The target was an SS18 N-terminal domain-containing protein from the fish group Percomorphaceae, and the sequence used may be just one domain of it. The site lay across its helices and a neighbouring basic loop.

Target sequence: MSVAFPSARPRTKGEVTPQSIQKMLDENHHLIQCIMDYQSKGKTAECTQYQQILHRNLVYLATIADSNQNMQSPPSHPSPTHTS

Starting nanobody (VHH): QVQLQESGGGLVQAGGSLRLSCAASGHISSILRIGWFRQAPGKEREFVGAIIWSDGKPSYADSVKDRFTISRDNAKNTVYLEMNNLKPEDTAVYYCAADTPDGYWGTGRDAYDYWGQGTQVTVSS

Modelled complex:
Amino acid sequence: MSVAFPSARPRTKGEVTPQSIQKMLDENHHLIQCIMDYQSKGKTAECTQYQQILHRNLVYLATIADSNQNMQSPPSHPSPTHTS
Amino acid sequence: QVQLQESGGGLVQAGGSLRLSCAASGHISSILRIGWFRQAPGKEREFVGAIIWSDGKPSYADSVKDRFTISRDNAKNTVYLEMNNLKPEDTAVYYCAADTPDGYWGTGRDAYDYWGQGTQVTVSS
């Protein structure tokens, strides 16, 4: 059985902040560790719900990244580093 | 499509323990995970912890991880939140919520589409 992205556009909600993105990245790290642990034991069926959550998180992050690029402010963004 | 009902709230002394229940019904085969959240007066709803539906493995917010335990009774479609060493700052309405694939995508509480009505926990000093 092939796994394909849903044909419907994902519905997203909530405010996008660096903190909320970081929490999702931390969640993804944990999900991946759980998936790897199950796979190492040959328990691929047990990975299913972890993979579903991880897949949604990854698509959400890609969607946010694409929206940010398409909605990006003019390229005058200052460098965060100051020479001392 | 998924219904959730919390129970087990009440008044408890500081240092005490309380166990909340979240009974799930409806299309429970679609549940990916159950989350516990809490909301103190005047504050935003805060993540407490979650449990993956299929294997019963929990995760916790740092603020509660040494005091709270989440578990699932496979036979009863019920998730529990066992709260130990309760403190006055744990006073809140506690909600359980279901994350399903057919809802909105988002971070934290915004990933959960079905919510119970909540149960009050009051911890007196």

All structures and outcomes here were computed, and none was measured in an experiment. Residues are numbered sequentially along each chain, not by an antibody scheme.

At the start, the binder's CDR1 and CDR2 loops sat around target Gln49, Tyr50 and Ile53. CDR3 reached target Arg56, the loop from Pro10 to Lys13, and a patch formed by Ser20, Met24 and Tyr60. Each mutant was made from the best design so far and compared with it.

L32Q+R33D+S54N+D55E had a strongly negative predicted effect. The mutant could not be placed reliably on the target. Binder Leu32 had touched target Ile53, and Arg33 had formed a salt bridge with target Glu27, which an aspartate would probably repel. The edits at binder Ser54 and Asp55 also put hydrogen bonds to target Gln49, Tyr38 and Tyr50 at risk.

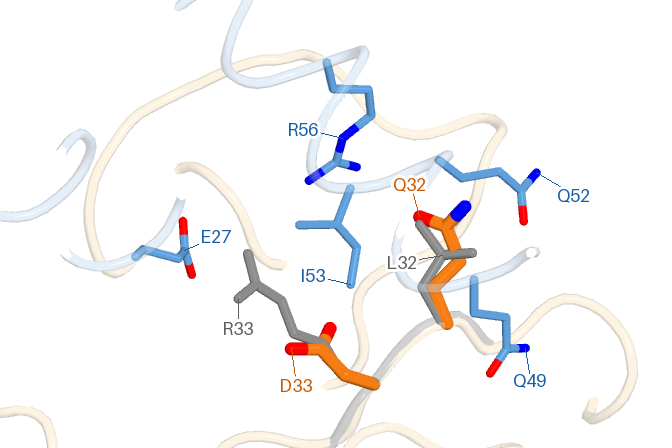
L32Q and R33D laid onto the earlier pose near target Glu27 and Ile53, with old side chains gray, new ones orange and target residues blue. In every panel, a dashed line is a polar contact in that particular model; some don't hold up in repeat predictions, and the text doesn't count them.

S54A+Y104G+W105Y+T107I was far inferior by the score, and its binding geometry was uncertain. It removed the binder's Ser54 hydroxyl beside target Gln49 and its Tyr104 ring along the basic loop, while changing the residues facing target Val59 and Met24. The loss could not be assigned to one edit.

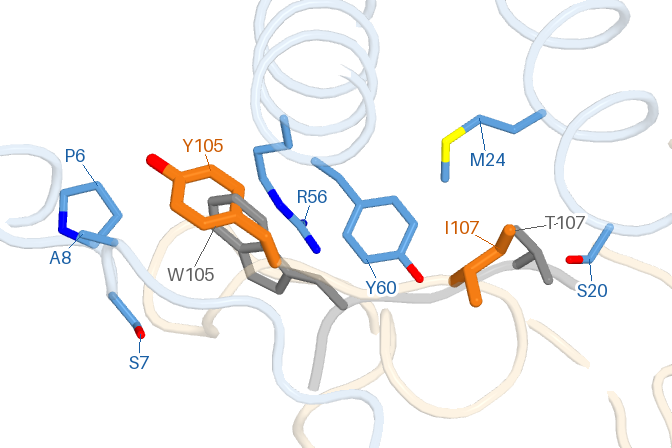
W105Y and T107I with target Ser20, Met24, Arg56 and Tyr60.

With D55V+T107F, the modelled interaction got weaker. Binder Phe107 reached further than threonine, adding target Val16, Ile21 and Ile64. However, binder Val55 rested on target Glu46 without the aspartate's hydrogen bonds to Tyr38 and Tyr50, and binder Trp105 lost its backbone pairing with the basic loop. These polar losses may have outweighed the extra hydrophobic contact.

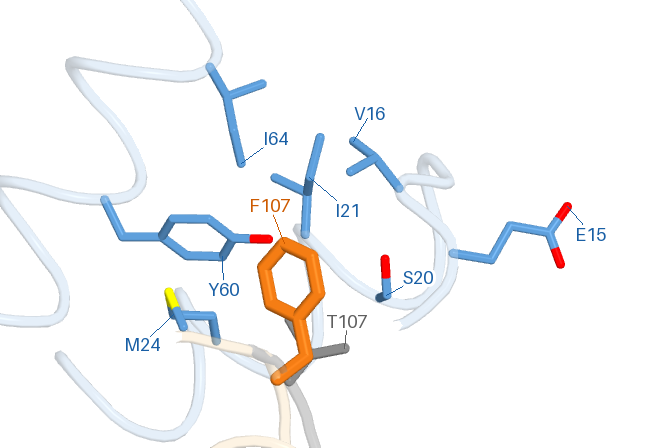
T107F among target Val16, Ile21, Met24, Tyr60 and Ile64.

I31Q+W105E was expected to reduce affinity sharply, and no dependable complex emerged. Binder Ile31 had bonded to target Gln49 through its backbone, which glutamine could in principle also do. Binder Trp105 had covered target Pro10, Arg56 and Val59, a partly nonpolar surface that probably suited glutamate poorly.

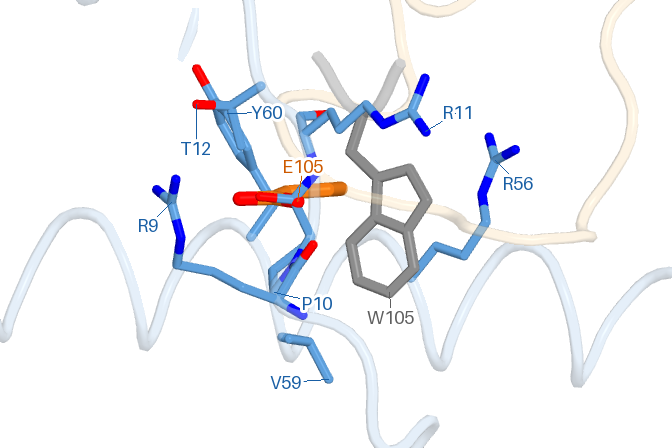
W105E laid onto the earlier pose beside target Pro10, Arg56 and Val59.

L32K+I52L+P101F+Y104W made the modelled interaction much weaker, leaving the binder's position unresolved. It put a charge where binder Leu32 had met target Ile53, reshaped the side chain on target Tyr50, and enlarged two CDR3 residues. Binder Pro101 had only grazed target Arg56, but may have helped hold its own loop in shape.

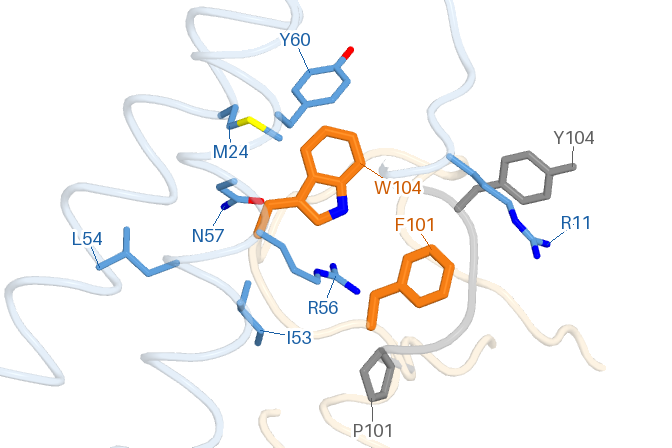
Y104W and P101F on the earlier pose near target Arg11, Arg56 and Tyr60.

For I28T+Y104G, the predicted effect was negative. Binder position 28 had no stable contact before or after. Binder Tyr104 had lain along target Arg11, Thr12 and Lys13, whereas glycine hardly reached the target, and neighbouring Trp105 lost its backbone bonds to that loop. A more flexible CDR3 could explain this.

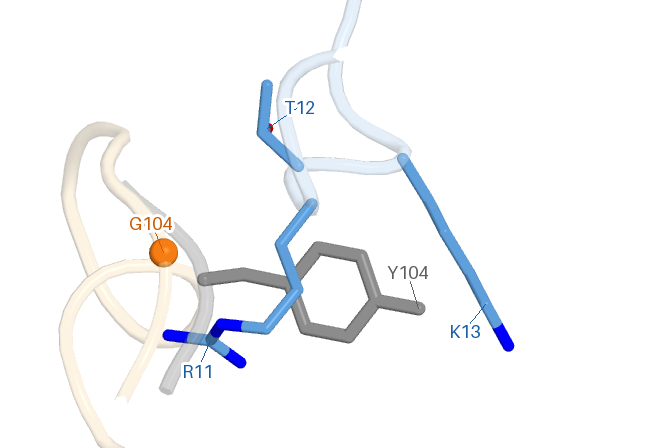
Y104G beside target Arg11, Thr12 and Lys13.

S54T+D99E+T107I+D110F was superior by the score and replaced the starting nanobody as the best design so far. Binder Thr54 kept the hydrogen bonds to target Gln49, and the longer Glu99 lay against target Arg56 while retaining the salt bridge. Binder Ile107 held the Met24 patch of the target and gained a backbone bond to Lys13, while binder Phe110 covered target Lys13 and Gly14. Added nonpolar contact with the polar anchors intact plausibly helped, though no edit was isolated.

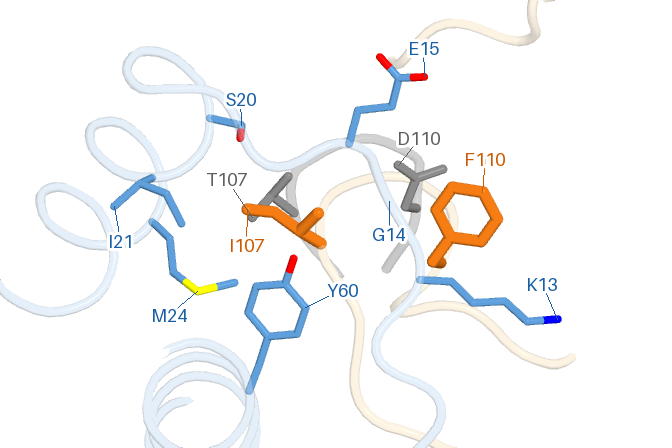
T107I and D110F with target Lys13, Gly14, Met24 and Tyr60.

A large drop in affinity was predicted for R33G+P101I+Y104D+I107Y, which gave no trustworthy pose. Glycine could not supply binder Arg33's salt bridge to target Glu27, and tyrosine may have crowded the space that binder Ile107 had filled. CDR3 also lost a proline and the ring lying on the target's basic loop.

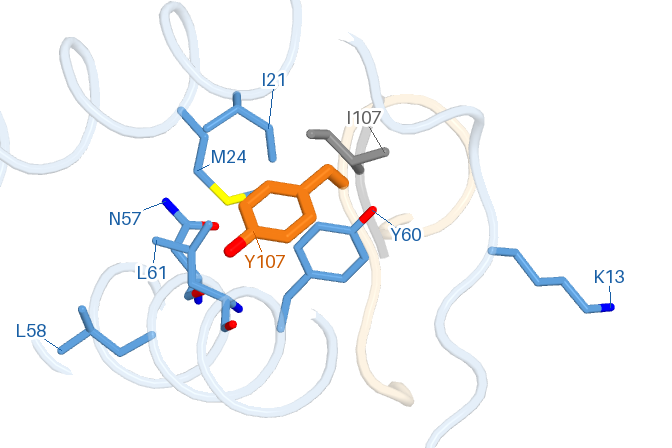
I107Y on the earlier pose among target Ile21, Met24 and Tyr60.

L32Y+A111Y was far inferior by the score. Binder Leu32 had fitted against target Gln49, Gln52 and Ile53, and the backbone of binder Ala111 had bonded to target Arg56. Tyrosines may have been too bulky for these close approaches, but there was no reliable structure to check.

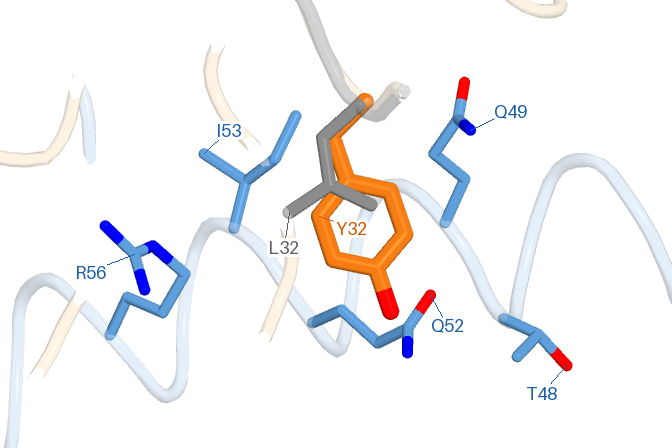
L32Y on the earlier pose against target Gln49, Gln52 and Ile53.

Y104D+W105Y was expected to enhance affinity and was carried forward. Binder Asp104 kept the backbone bond to target Arg56 but gave up packing on Arg9, Pro10 and Arg11. Binder Tyr105 touched target Arg56, Val59 and Tyr60 as tryptophan had, while binder Thr54 lost a hydrogen bond to target Gln49. The contacts alone did not explain the gain, although an acid near the basic loop may have been electrostatically favorable. Each edit had appeared in an earlier losing mutant, so the accompanying changes mattered.

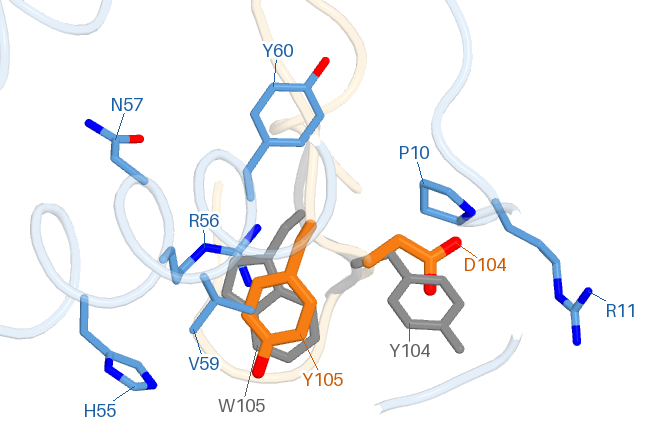
W105Y and Y104D with target Pro10, Arg11, Arg56 and Val59.

With L32I+T54N, the modelled interaction got stronger, and this became the best design so far. Binder Ile32 met the same target residues as leucine, and Asn54 kept the backbone bond to target Gln49. Elsewhere, binder Asp104 gained contact with target Lys13, while binder Ile52 and Asp55 lost packing on target Ile53 and Tyr38, respectively. These small shifts offered no clear cause.

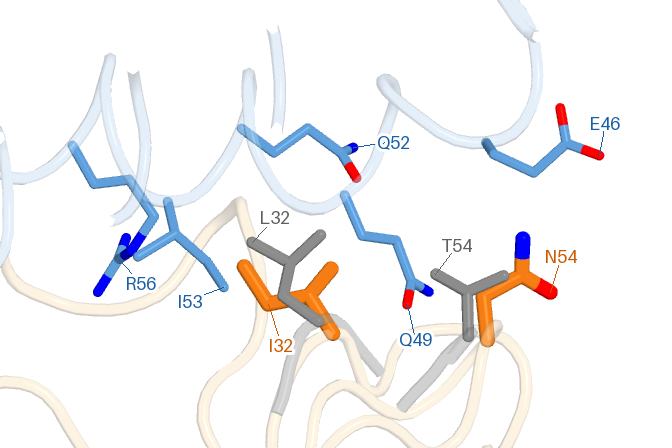
L32I and T54N beside target Glu46, Gln49, Gln52 and Ile53.

The predicted effect of I32Q+N54L+Y105N+F110D was strongly negative, with no settled placement. Polar groups replaced binder Ile32 on target Ile53, binder Tyr105 on target Val59 and Tyr60, and binder Phe110 on target Lys13 and Gly14. Much of the packing probably went with them, and a leucine beside target Gln49 did not compensate.

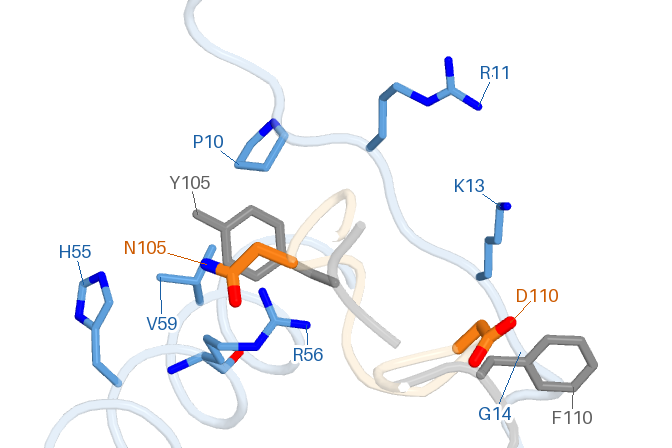
Y105N and F110D on the earlier pose near target Lys13, Gly14, Arg56 and Val59.

I31V+D104E+Y105K+F110G was expected to reduce affinity greatly, and its contacts could not be assigned. In the best design so far, binder Asp104 formed salt bridges with target Arg11 and Lys13. Glutamate kept that charge and Val31 was a conservative change, but binder Lys105 brought a positive charge to a basic surface and Gly110 removed a ring. The latter two seemed the likelier causes.

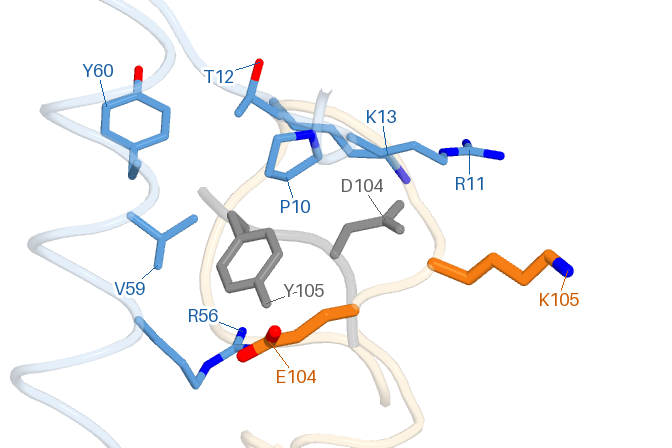
Y105K and D104E on the earlier pose with target Arg11, Lys13 and Arg56.

N54S+G106D proved far inferior by the score and yielded no convincing complex. Serine at binder position 54 had bonded to target Gln49 in the starting design, so suspicion fell on the other edit. Binder Gly106 had sat just at the edge of target Lys13, Met24 and Tyr60, where an aspartate might have lacked room or distorted CDR3.

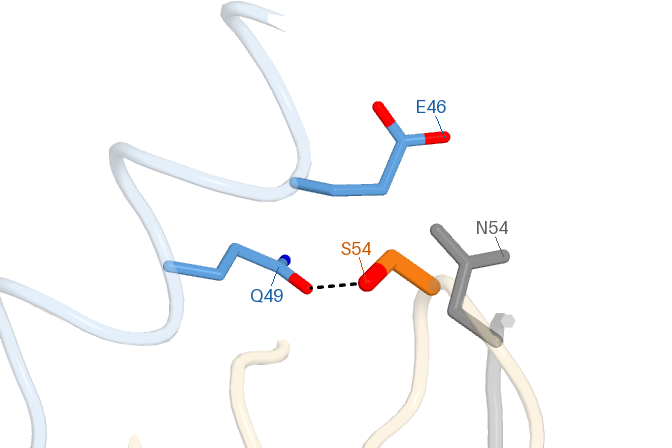
N54S beside target Glu46 and Gln49.

After I31L+I52Y+D102Y+D113W, the modelled interaction was much weaker and the pose uncertain. The first two edits altered binder residues contacting target Gln49 and Tyr50. Binder Asp102 and Asp113 had only brushed target Arg56, but exchanging both for large rings may have reduced charge complementarity.

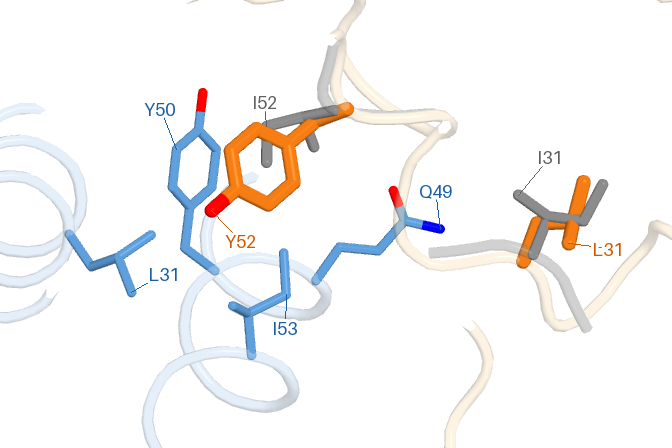
I52Y and I31L on the earlier pose near target Leu31, Gln49, Tyr50 and Ile53.

D55T+E99Y had a large negative predicted effect, and the binder could not be positioned with confidence. Binder Asp55 had hydrogen-bonded to target Tyr38 and Tyr50, and binder Glu99 had paired with target Arg56. Neither replacement carried a carboxylate, so anchors in both CDR2 and CDR3 were probably compromised.

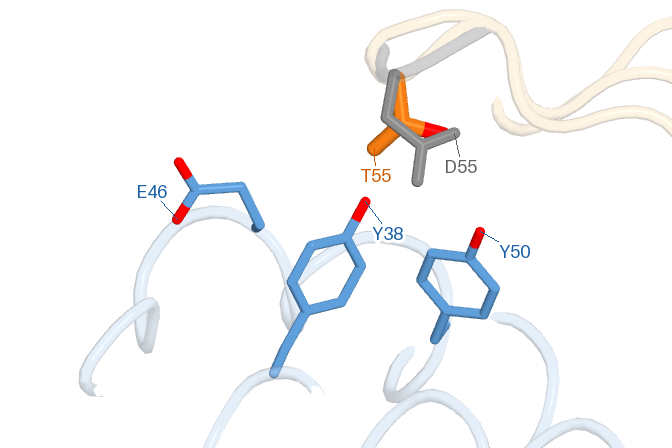
D55T on the earlier pose with target Tyr38, Glu46 and Tyr50.

D102G+Y105W was expected to lower affinity substantially. The binder shifted, and its Trp105 touched only target Arg56, whereas tyrosine had also covered Pro10, Val59 and Tyr60 and paired with the basic loop's backbone. Tryptophan had been accommodated in earlier designs, so the changed surroundings or a loop loosened by binder Gly102, now without stable target contact, may have been responsible.

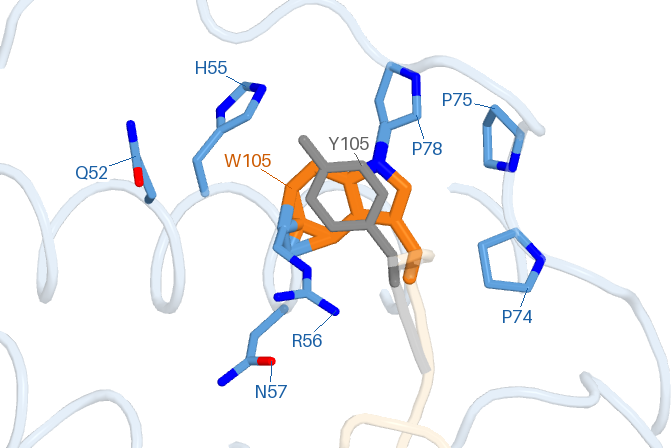
Y105W, with the old binder laid onto the new pose, near target Gln52, His55 and Arg56.

By the score, N54R+D113F was far inferior, and no reliable binding mode was found. A long arginine replaced the compact binder Asn54 against target Gln49, and an acid near target Arg56 was removed. Both edits made the binder more positive, which may have suited this basic site poorly.

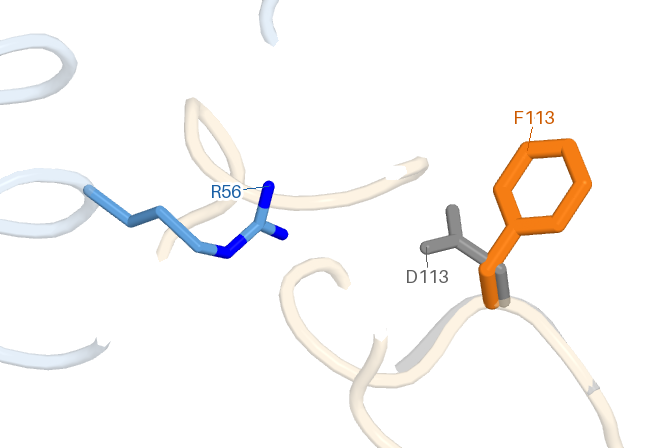
D113F on the earlier pose beside target Arg56.

I52Y+K57R greatly weakened the modelled interaction. Binder Tyr52 kept contact with target Tyr50 and added Leu31 and Ile53. Binder Arg57 reached target Cys34, where lysine had only skimmed Tyr38 and Tyr50, and binder Asn54 gained a bond to the backbone of target Glu46. These added contacts did not explain the loss.

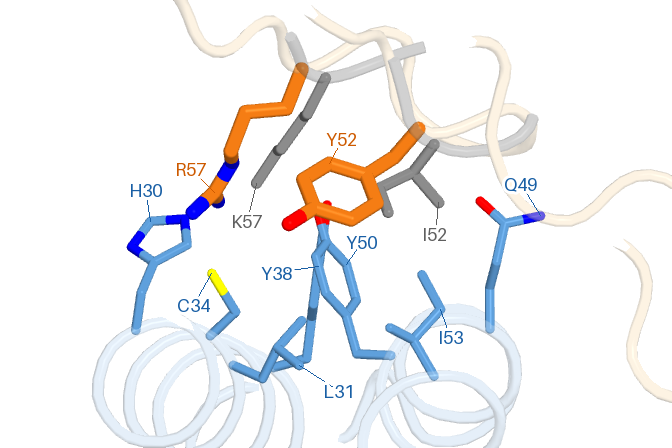
I52Y and K57R among target Leu31, Cys34, Tyr50 and Ile53.

The overall best design carried L32I+S54N+D99E+Y104D+W105Y+T107I+D110F relative to the start. It was far superior to the starting nanobody by the score, and its interface was predicted with confidence.

Final sequence: QVQLQESGGGLVQAGGSLRLSCAASGHISSIIRIGWFRQAPGKEREFVGAIIWNDGKPSYADSVKDRFTISRDNAKNTVYLEMNNLKPEDTAVYYCAAETPDGDYGIGRFAYDYWGQGTQVTVSS

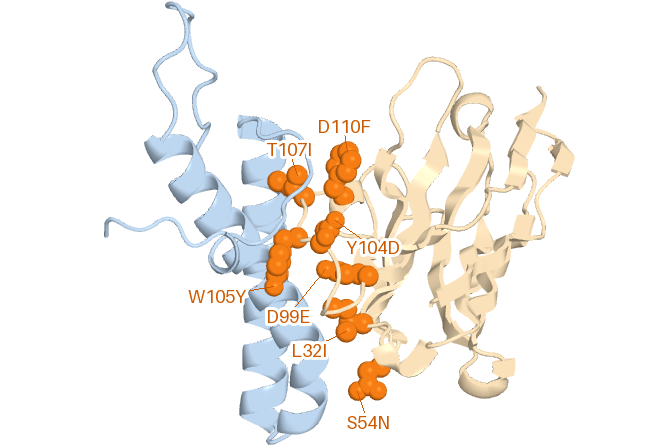
The whole final complex, with the target pale blue, the binder pale orange and side chains that differ from the start as orange spheres.

The predictions favored an acidic CDR3 against the target's basic residues. Binder Glu99 paired with target Arg56, which was also held by the backbone of binder Thr100, Pro101, Gly103, Asp104 and Ala111, while binder Asp104 bridged to target Arg11 and Lys13. Around these charges they favored aromatic and branched side chains: binder Tyr105 on target Pro10, Val59 and Tyr60, binder Ile107 on target Ile21 and Met24, and binder Phe110 on target Lys13 and Gly14. Binder residues 105 and 107 also paired with the basic loop's backbone.

In CDR1 and CDR2, the preferred design had aliphatic Ile32 and Ile52 on target Ile53 and Tyr50, Arg33 opposite target Glu27, a compact polar residue at 54 beside target Gln49, and Asp55 bonded to target Tyr38 and Tyr50. Mutants fared worse when they removed the binder's charged anchors at 33, 55 or 99, lost the ring at 105, introduced glycine into CDR3, replaced Pro101 or Gly106, or put aromatic bulk at 32, 52, 107 or 111. Because every mutant combined edits, these were inferred preferences, and additional contacts alone did not ensure a better prediction.